# Designing a nanobody against UPF0102 protein CO149_00475

How can a small protein grip a surface that mixes charges, greasy side chains and exposed backbone? On the UPF0102 protein CO149_00475 from Nitrospirota, a helix carries lysines, arginines and glutamates among hydrophobic residues, with a strand alongside. A nanobody must pay for displacing water from these polar groups while fitting the nonpolar ones. Nothing here comes from a binding experiment: every structure and outcome is a prediction.

Target sequence: MTTPSQQFGRSAEELAEEWLRKKGYRILERNLRVGRGELDLIAQHHDTLVFIEVKGRRTNQFGGAPYAIDARKKRQIIKLASSYLAQHGLSNQFCRFDVILIAGTTQGSPKLTHLEQAFEVSSSDWQW

Starting nanobody: QVQLQESGGGLVQAGGSLRLSCAVSGSISGISAMGWYRQAPGKQREFVASIDDDGNTYYRDSVKGRFTISRDNAKNTVYLQMNSLKPEDTAVYYCNALLQDRNNPNVGEFYWGQGTQVTVSS

The predicted pose of the binder on its target:
């Protein structure tokens, strides 16, 4: 019997990785520290570099509307992604920002929802 | 409901080998990948290996070259051959199945077995 607390956080990210691998993604970075922030997953899918935020919940109970990323988190992700792209010389790379939701991480059958292009980034949103 | 039953764990000396099996039963339509995770006492569960329905295999770096995952579709069984075992491989090994939702390709569900203990003594 797995303990619920040991399936926390990082377990959600490893489940997200298994999902992404099956969908043809190649994982490039995991829990990458960029300054004081962290990018959960970075993966390549065809010609697109995908930045993935993973959100896990311990139970599979949902209390409301579909997930919406808050503006502060969106800005943080864009800032960190911009730094990563510059650091690796990838400024001409097609990019996408996804969210993976995993519910019921403390239960026997977690449910995953992959929100492709959870938000769009215009050229004015980049923070080079 | 998908049910997963692991077997093949046990005690082995370092450098030895074990073969884990995971038999799958129940509503198995939609299984797109199967794999193995492991958890040592006081540690977080970690990925070990997986194989998808196209036959692609993936391994944690620390087990590449020592472990081999394979699948027998006729028996609905996945195997993990573990060679050159080290004490750090000691853990409970869990079989896992990923099911993709038939109606929504962006939704999936994970099923776990009860685990089998692998103990590697030096």
């Amino acid at each position: 019997m797995t303990t619920p607390s040991q399936q926390f956080g990082r377990s959600a990210e490893e489940l997200a990785e298994e999902w992404l691998r099956k969908k043809g993604y190649r994982i490039l970075e995991r829990n990458l520290r960029v300054g004081r922030g962290e990018l959960d997953l970075i993966a390549q899918h065809h010609d697109t570099l995908v930045f993935i935020e993973v959100k896990g919940r311990r139970t599979n109970q949902f209390g409301g509307a579909p997930y919406a990323i808050d503006a502060r988190k969106k800005r943080q992700i864009i800032k960190l992604a911009s730094s990563y792209l510059a650091q690796h010389g990838l400024s001409n790379q097609f990019c996408r920002f996804d969210v993976i939701l995993i519910a019921g991480t403390t239960q026997g059958s977690p449910k995953l929802t992959h929100l492709e292009q959870a938000f769009e980034v215009s050229s004015s949103d980049w923070q080079w | 409901q998908v049910q997963l039953q692991e077997s093949g764990g046990g005690l082995v000396q370092a450098g030895g080998s074990l073969r884990l099996s995971c038999a799958v039963s129940g509503s198995i339509s939609g299984i797109s990948a199967m794999g193995w995770y492991r958890q040592a006492p006081g540690k977080q569960r970690e990925f070990v290996a997986s194989i998808d329905d196209d036959g692609n295999t993936y391994y944690r770096d620390s087990v590449k070259g020592r472990f081999t995952i394979s699948r027998d579709n006729a028996k609905n069984t996945v195997y993990l051959q573990m060679n050159s075992l080290k004490p750090e491989d000691t853990a409970v090994y869990y079989c896992n199945a990923l099911l993709q939702d038939r109606n929504n390709p962006n939704v999936g569900e994970f099923y776990w077995g009860q685990g089998t203990q692998v103990t590697v003594s030096s």

Numbering is sequential along each chain and follows no antibody scheme. Changes are always in the nanobody, and each mutant is made from, and compared with, the running best.

## Mutant 1

What happens when Gln100Asp and Glu109Tyr enter CDR3 together?

The pair ranks better and becomes the running best. Gln100 only grazes target Trp19 and Lys23, whereas Asp100 forms a salt bridge with Lys23. Glu109 lies against target Ser109, and Tyr109 rests on target Lys111 instead. The nanobody's Val107 also gains contact with target Thr113, while its Asp54 loses a salt bridge to target Lys22. Both new side chains suit lysines, one through charge and one through packing, but neither can be credited alone.

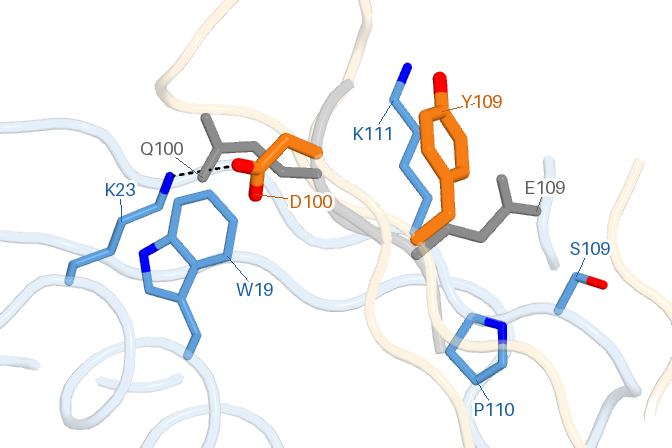
Gln100Asp and Glu109Tyr near target Trp19, Lys23, Ser109 and Lys111, with old side chains gray, new ones orange and target residues blue. In every panel, a dashed line is a polar contact in that particular model; the text goes by what most predictions agree on, which may be fewer bonds.

## Mutant 2

How does Asp54Ala in CDR2 fare?

It is strongly disfavored by the calculation. Asp54 has no steady contact in the running best, yet with alanine the nanobody cannot be placed reliably. Contacts do not explain this, though the aspartate might support the loop's shape or attract target Lys22 from a distance.

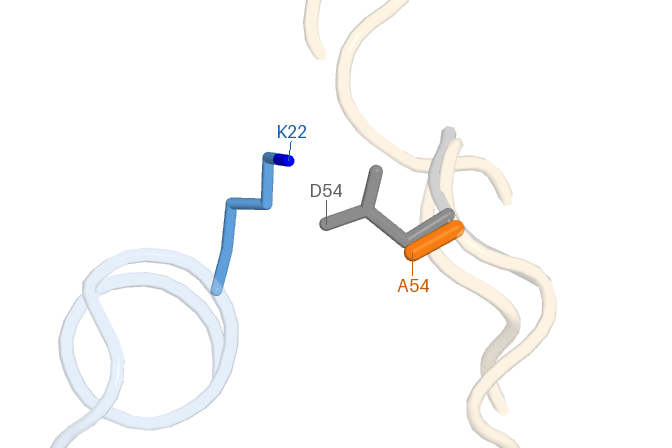
Asp54Ala overlaid on the earlier pose, with target Lys22.

## Mutant 3

What does Ser32Arg do in CDR1?

The predicted effect is sharply negative. Ser32 sits against target Lys22, and the arginine mutant has no dependable binding position. A long, positive side chain may both crowd and repel that lysine.

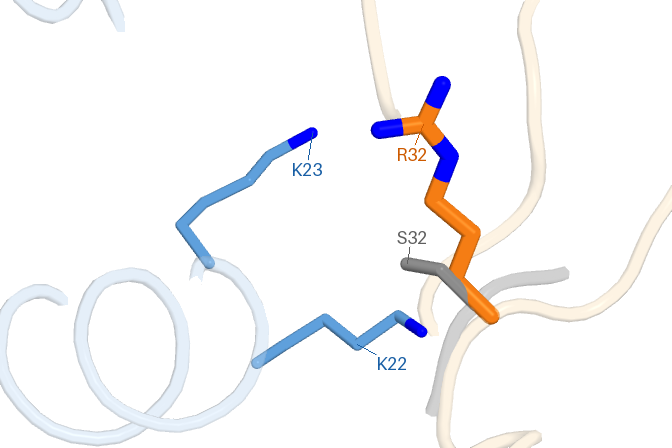
Ser32Arg overlaid on the earlier pose, with target Lys22 and Lys23.

## Mutant 4

Where does Asp53Asn in CDR2 leave the design?

It ranks far worse. Asp53 forms a salt bridge with target Lys22, and with the similarly sized but neutral asparagine, no trustworthy complex emerges. Lost charge is a tempting explanation, but one substitution cannot establish that the bridge is required.

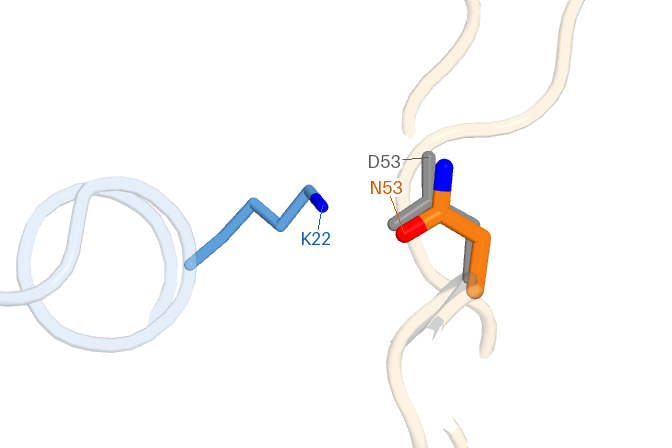
Asp53Asn overlaid on the earlier pose, with target Lys22.

## Mutant 5

What follows from Gly108Asn in CDR3?

The change is predicted to destabilize the complex severely. Gly108 makes a backbone-to-backbone hydrogen bond with target Leu112, whereas the mutant's placement is uncertain. This close approach to the target strand may need glycine's small size or conformational freedom.

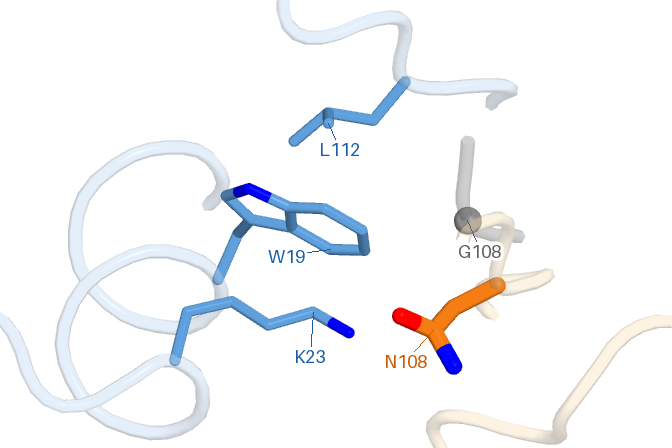
Gly108Asn overlaid on the earlier pose, with target Trp19, Lys23 and Leu112.

## Mutant 6

How do Ser32Thr in CDR1 and Asp100Gln in CDR3 work together?

They are expected to hurt greatly. Ser32 touches target Lys22 and Asp100 pairs with target Lys23, but the double mutant yields no credible arrangement. Threonine adds a branch, while glutamine restores the neutral starting residue. Either or both could be responsible.

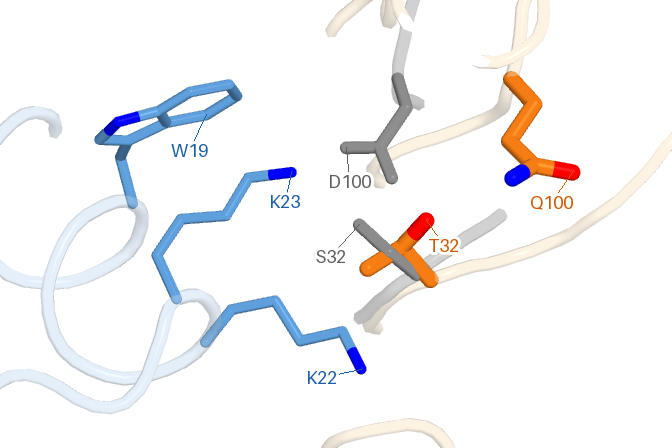
Ser32Thr and Asp100Gln overlaid on the earlier pose, with target Trp19, Lys22 and Lys23.

## Mutant 7

What is the effect of Val107Asp in CDR3?

This mutant ranks worse. Val107 packs against target Lys111 and Thr113. Aspartate keeps the Lys111 contact, adds a salt bridge to it and hydrogen-bonds to Thr113, while the nanobody's Asp54 regains its bridge to target Lys22. The new bonds may not repay the cost of stripping water from a carboxylate, or valine may better support a strand-like backbone.

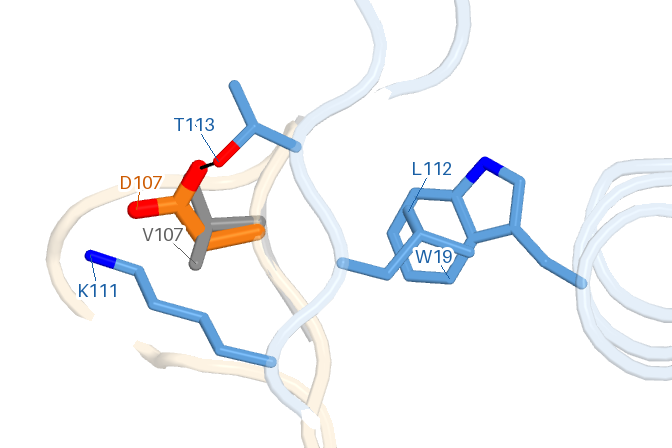
Val107Asp with target Trp19, Lys111, Leu112 and Thr113.

## Mutant 8

What comes of combining Ser32Gln in CDR1 with Val107Phe in CDR3?

The calculation heavily disfavors the combination. The original residues meet target Lys22 and the Lys111/Thr113 pair, respectively, and the mutant finds no convincing fit. Both changes add bulk, so crowding is plausible, but it cannot be assigned to either site.

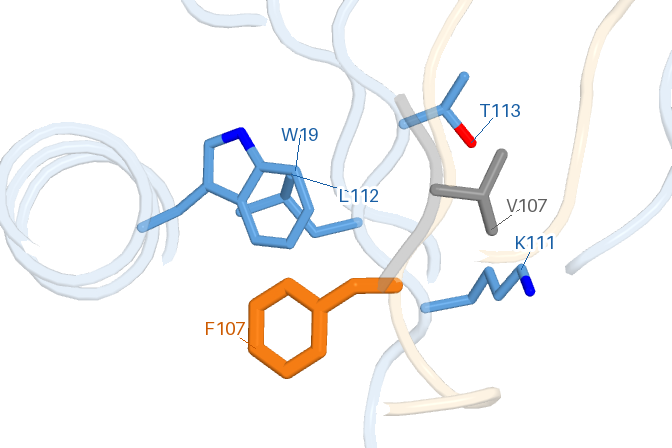
Val107Phe with target Trp19, Lys111, Leu112 and Thr113.

## Mutant 9

How does the design respond to Leu99Val in CDR3?

The change is expected to help, and it joins the running best. Neither side chain steadily touches the target, so contacts offer no explanation. Valine favors extended backbone conformations and might brace the loop between Leu98 and Asp100, which both reach the target helix.

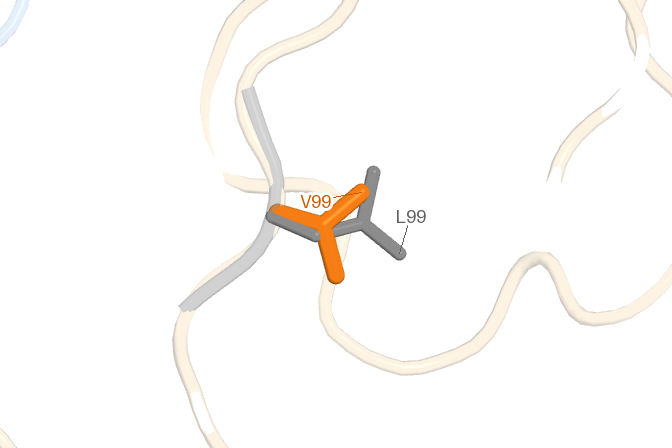
Leu99Val, with no target residue close enough to draw.

## Mutant 10

What happens with Asp100Ser in CDR3?

The mutant ranks far worse. Asp100 pairs with target Lys23, and with serine the binding position becomes unreliable. A negative charge probably suits this lysine-rich end of the helix, although the starting design forms an interface with neutral glutamine here.

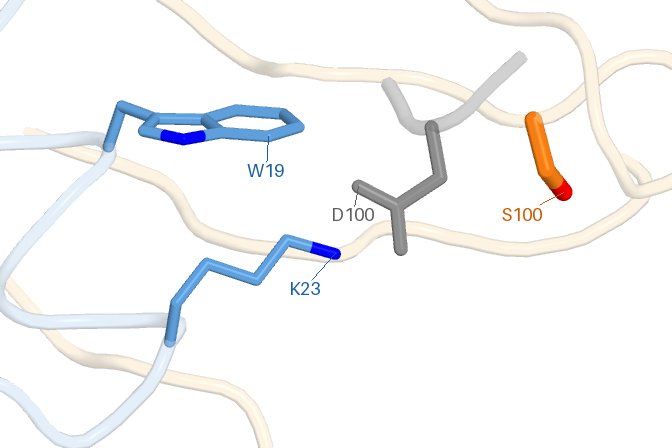
Asp100Ser overlaid on the earlier pose, with target Trp19 and Lys23.

## Mutant 11

What does Asp53Tyr bring to CDR2?

The predicted effect is roughly neutral, and the running best stands. The salt bridge to target Lys22 disappears, Tyr53 makes no steady contact, and neighboring Asp52 stops touching that lysine. However, the nanobody's Ser32 now hydrogen-bonds to Lys22, and its Asp100 switches from Lys23 to Lys22, which may compensate. The Asp53 bridge therefore seems dispensable, and lost charge alone cannot explain the asparagine result.

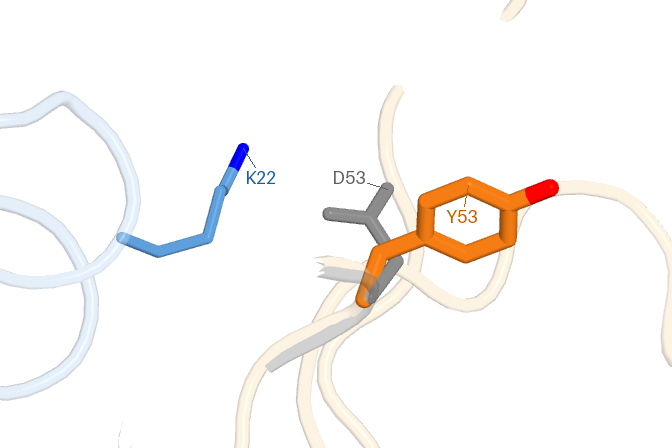
Asp53Tyr with target Lys22.

## Mutant 12

How does Ser32Leu in CDR1 compare?

It is expected to hurt substantially. Leucine touches target Lys22, as serine does, but the nanobody's Leu98 loses that lysine and gains target Glu18. Framework Gln44 also loses contact with target Arg10. Extra bulk may disturb the fit, a reading consistent with every larger residue tried at position 32.

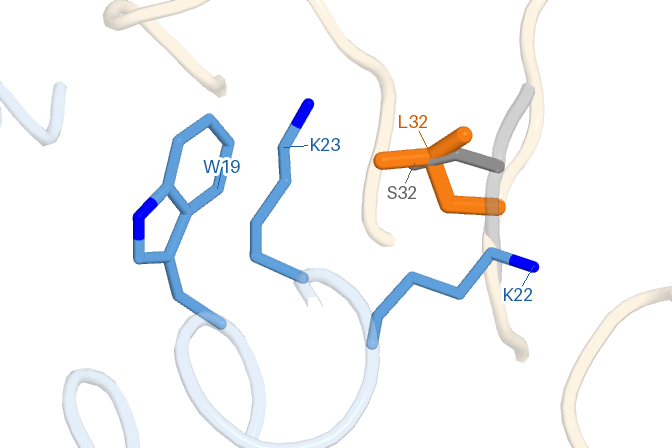
Ser32Leu with target Trp19, Lys22 and Lys23.

## Mutant 13

What results from Tyr58Lys in CDR2 together with Phe110Val in CDR3?

The pair is predicted to destabilize the complex greatly. Tyr58 rests on target Arg21, while Phe110 contacts target Leu15, Glu18, Pro110 and Leu112 and shares a backbone hydrogen bond with Pro110. The mutant cannot be positioned with confidence. Lysine could repel Arg21 and valine could leave a gap, but their effects are not separated.

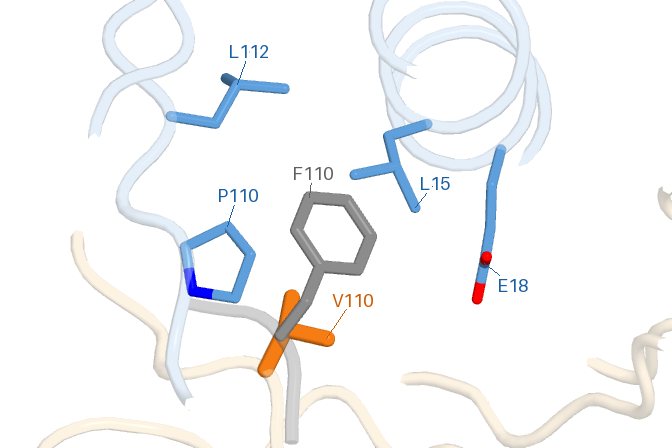
Phe110Val overlaid on the earlier pose, with target Leu15, Glu18, Pro110 and Leu112.

## Mutant 14

And what about Phe110Leu alone?

The predicted effect is strongly negative. Phenylalanine spans the target's helix and strand, from Leu15 to Leu112, whereas leucine gives no reliable complex. Hydrophobicity seems insufficient here, and the ring's size and flat shape probably matter.

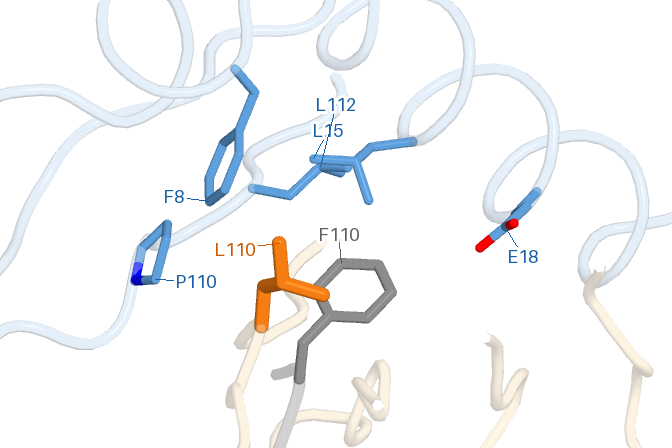
Phe110Leu with target Phe8, Leu15, Glu18, Pro110 and Leu112.

## Mutant 15

How does Gly108Thr in CDR3 turn out?

It ranks far worse. Glycine's backbone pairs with target Leu112, but the threonine mutant has no well-defined placement. Threonine is usually comfortable in strands, so this result and the asparagine one suggest there is little room for a side chain.

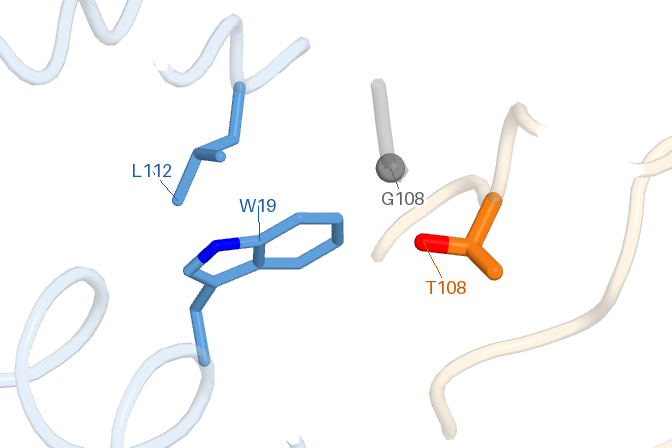
Gly108Thr overlaid on the earlier pose, with target Trp19 and Leu112.

## Mutant 16

What does Asp52Leu do in CDR2?

The calculation favors it, and it is carried into the running best. Both residues pack against target Lys22, and Asp52 has no salt bridge to give up. Leucine may suit the lysine's hydrocarbon stem while avoiding the cost of burying a charge. The nanobody's Asp100 loses its bridge to target Lys23 and pairs with Lys22 in this design.

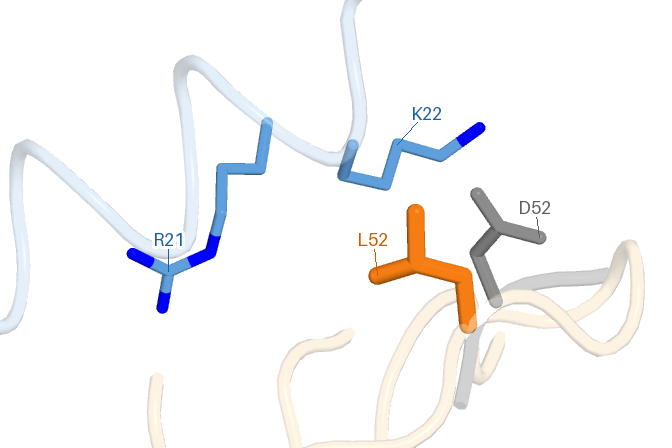
Asp52Leu with target Arg21 and Lys22.

## Mutant 17

What is the outcome of Asn56Glu in CDR2?

The change is expected to hurt. Neither residue holds a steady contact with the target, and framework Tyr37 gains packing against target Glu18. These contacts do not account for the decline, which could arise within the loop.

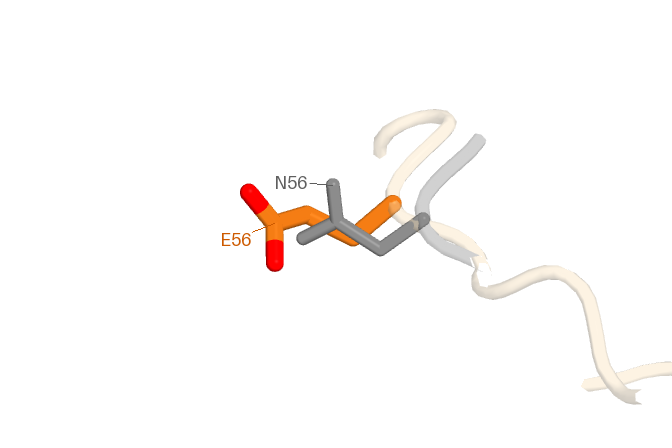
Asn56Glu, with no target residue close enough to draw.

## Mutant 18

How does Phe110Trp in CDR3 fare?

It ranks worse. Tryptophan keeps the contacts with target Leu15, Pro110 and Leu112, including the backbone bond, reaches target Phe8 and Ile102, and hydrogen-bonds to Glu18 instead of packing on it. However, the nanobody shifts. Framework Tyr37 trades target Leu15 and Glu18 for Phe8 and Arg10, and framework Phe47 loses its backbone hydrogen bond to target Glu14. The larger ring apparently gains contacts at the expense of the surrounding fit.

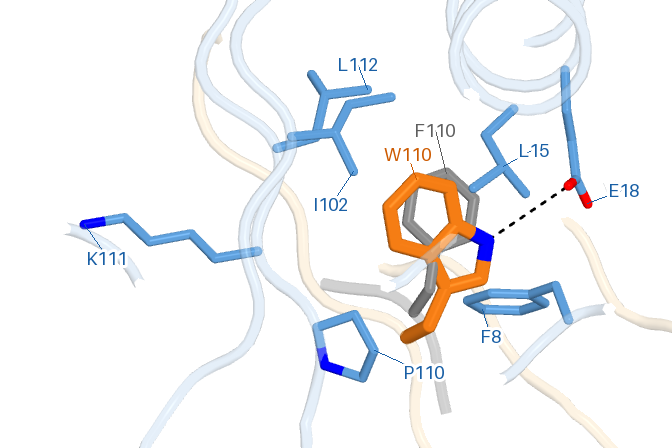
Phe110Trp with target Phe8, Leu15, Glu18, Ile102, Pro110 and Leu112.

## What this target wants from a binder

The overall best is mutant 16, carrying Asp52Leu, Leu99Val, Gln100Asp and Glu109Tyr. It ranks far better than the start, and its interface is predicted with confidence.

Final nanobody: QVQLQESGGGLVQAGGSLRLSCAVSGSISGISAMGWYRQAPGKQREFVASILDDGNTYYRDSVKGRFTISRDNAKNTVYLQMNSLKPEDTAVYYCNALVDDRNNPNVGYFYWGQGTQVTVSS

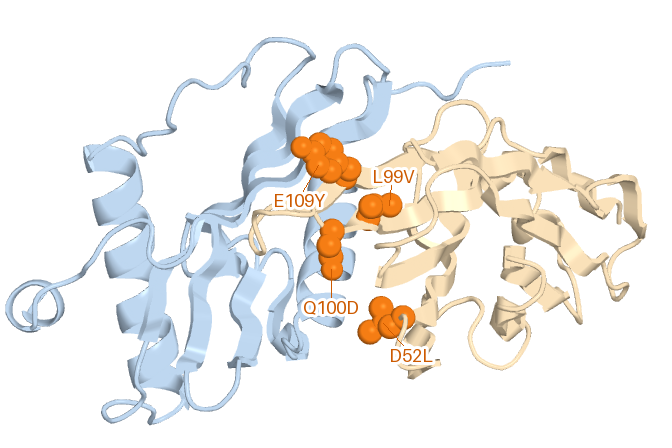
The final complex, with the target pale blue, the nanobody pale orange and side chains that differ from the start as orange spheres.

Along the target strand, the predictions favor a CDR3 that pairs its backbone through Asn106, Gly108 and Phe110. Position 108 is best left as glycine, and position 110 as phenylalanine, whose ring fits between helix and strand. Val107 and Tyr109 lie against target Lys111, though tyrosine is never tested alone. Valine is preferred at position 99, away from direct contact.

Around target Lys22, the predictions favor a small Ser32, nonpolar Leu52 and Leu98, and an acidic Asp100. Asp53 adds a salt bridge but can give way to tyrosine. Further along the helix, Tyr58 and Phe47 meet target Arg21, Tyr37 and Trp112 cover target Leu15, and Arg60 pairs with target Glu14, although none of these is changed on its own.

The calculation argues against bulk at position 32, side chains at 108, resizing Phe110 and aspartate at 107. It also disfavors Asp53Asn, Asp100Ser, Asp54Ala and Asn56Glu, the last two at positions without steady contacts. Extra contacts are no guarantee of a better prediction when they come with a buried charge or a disturbed fit.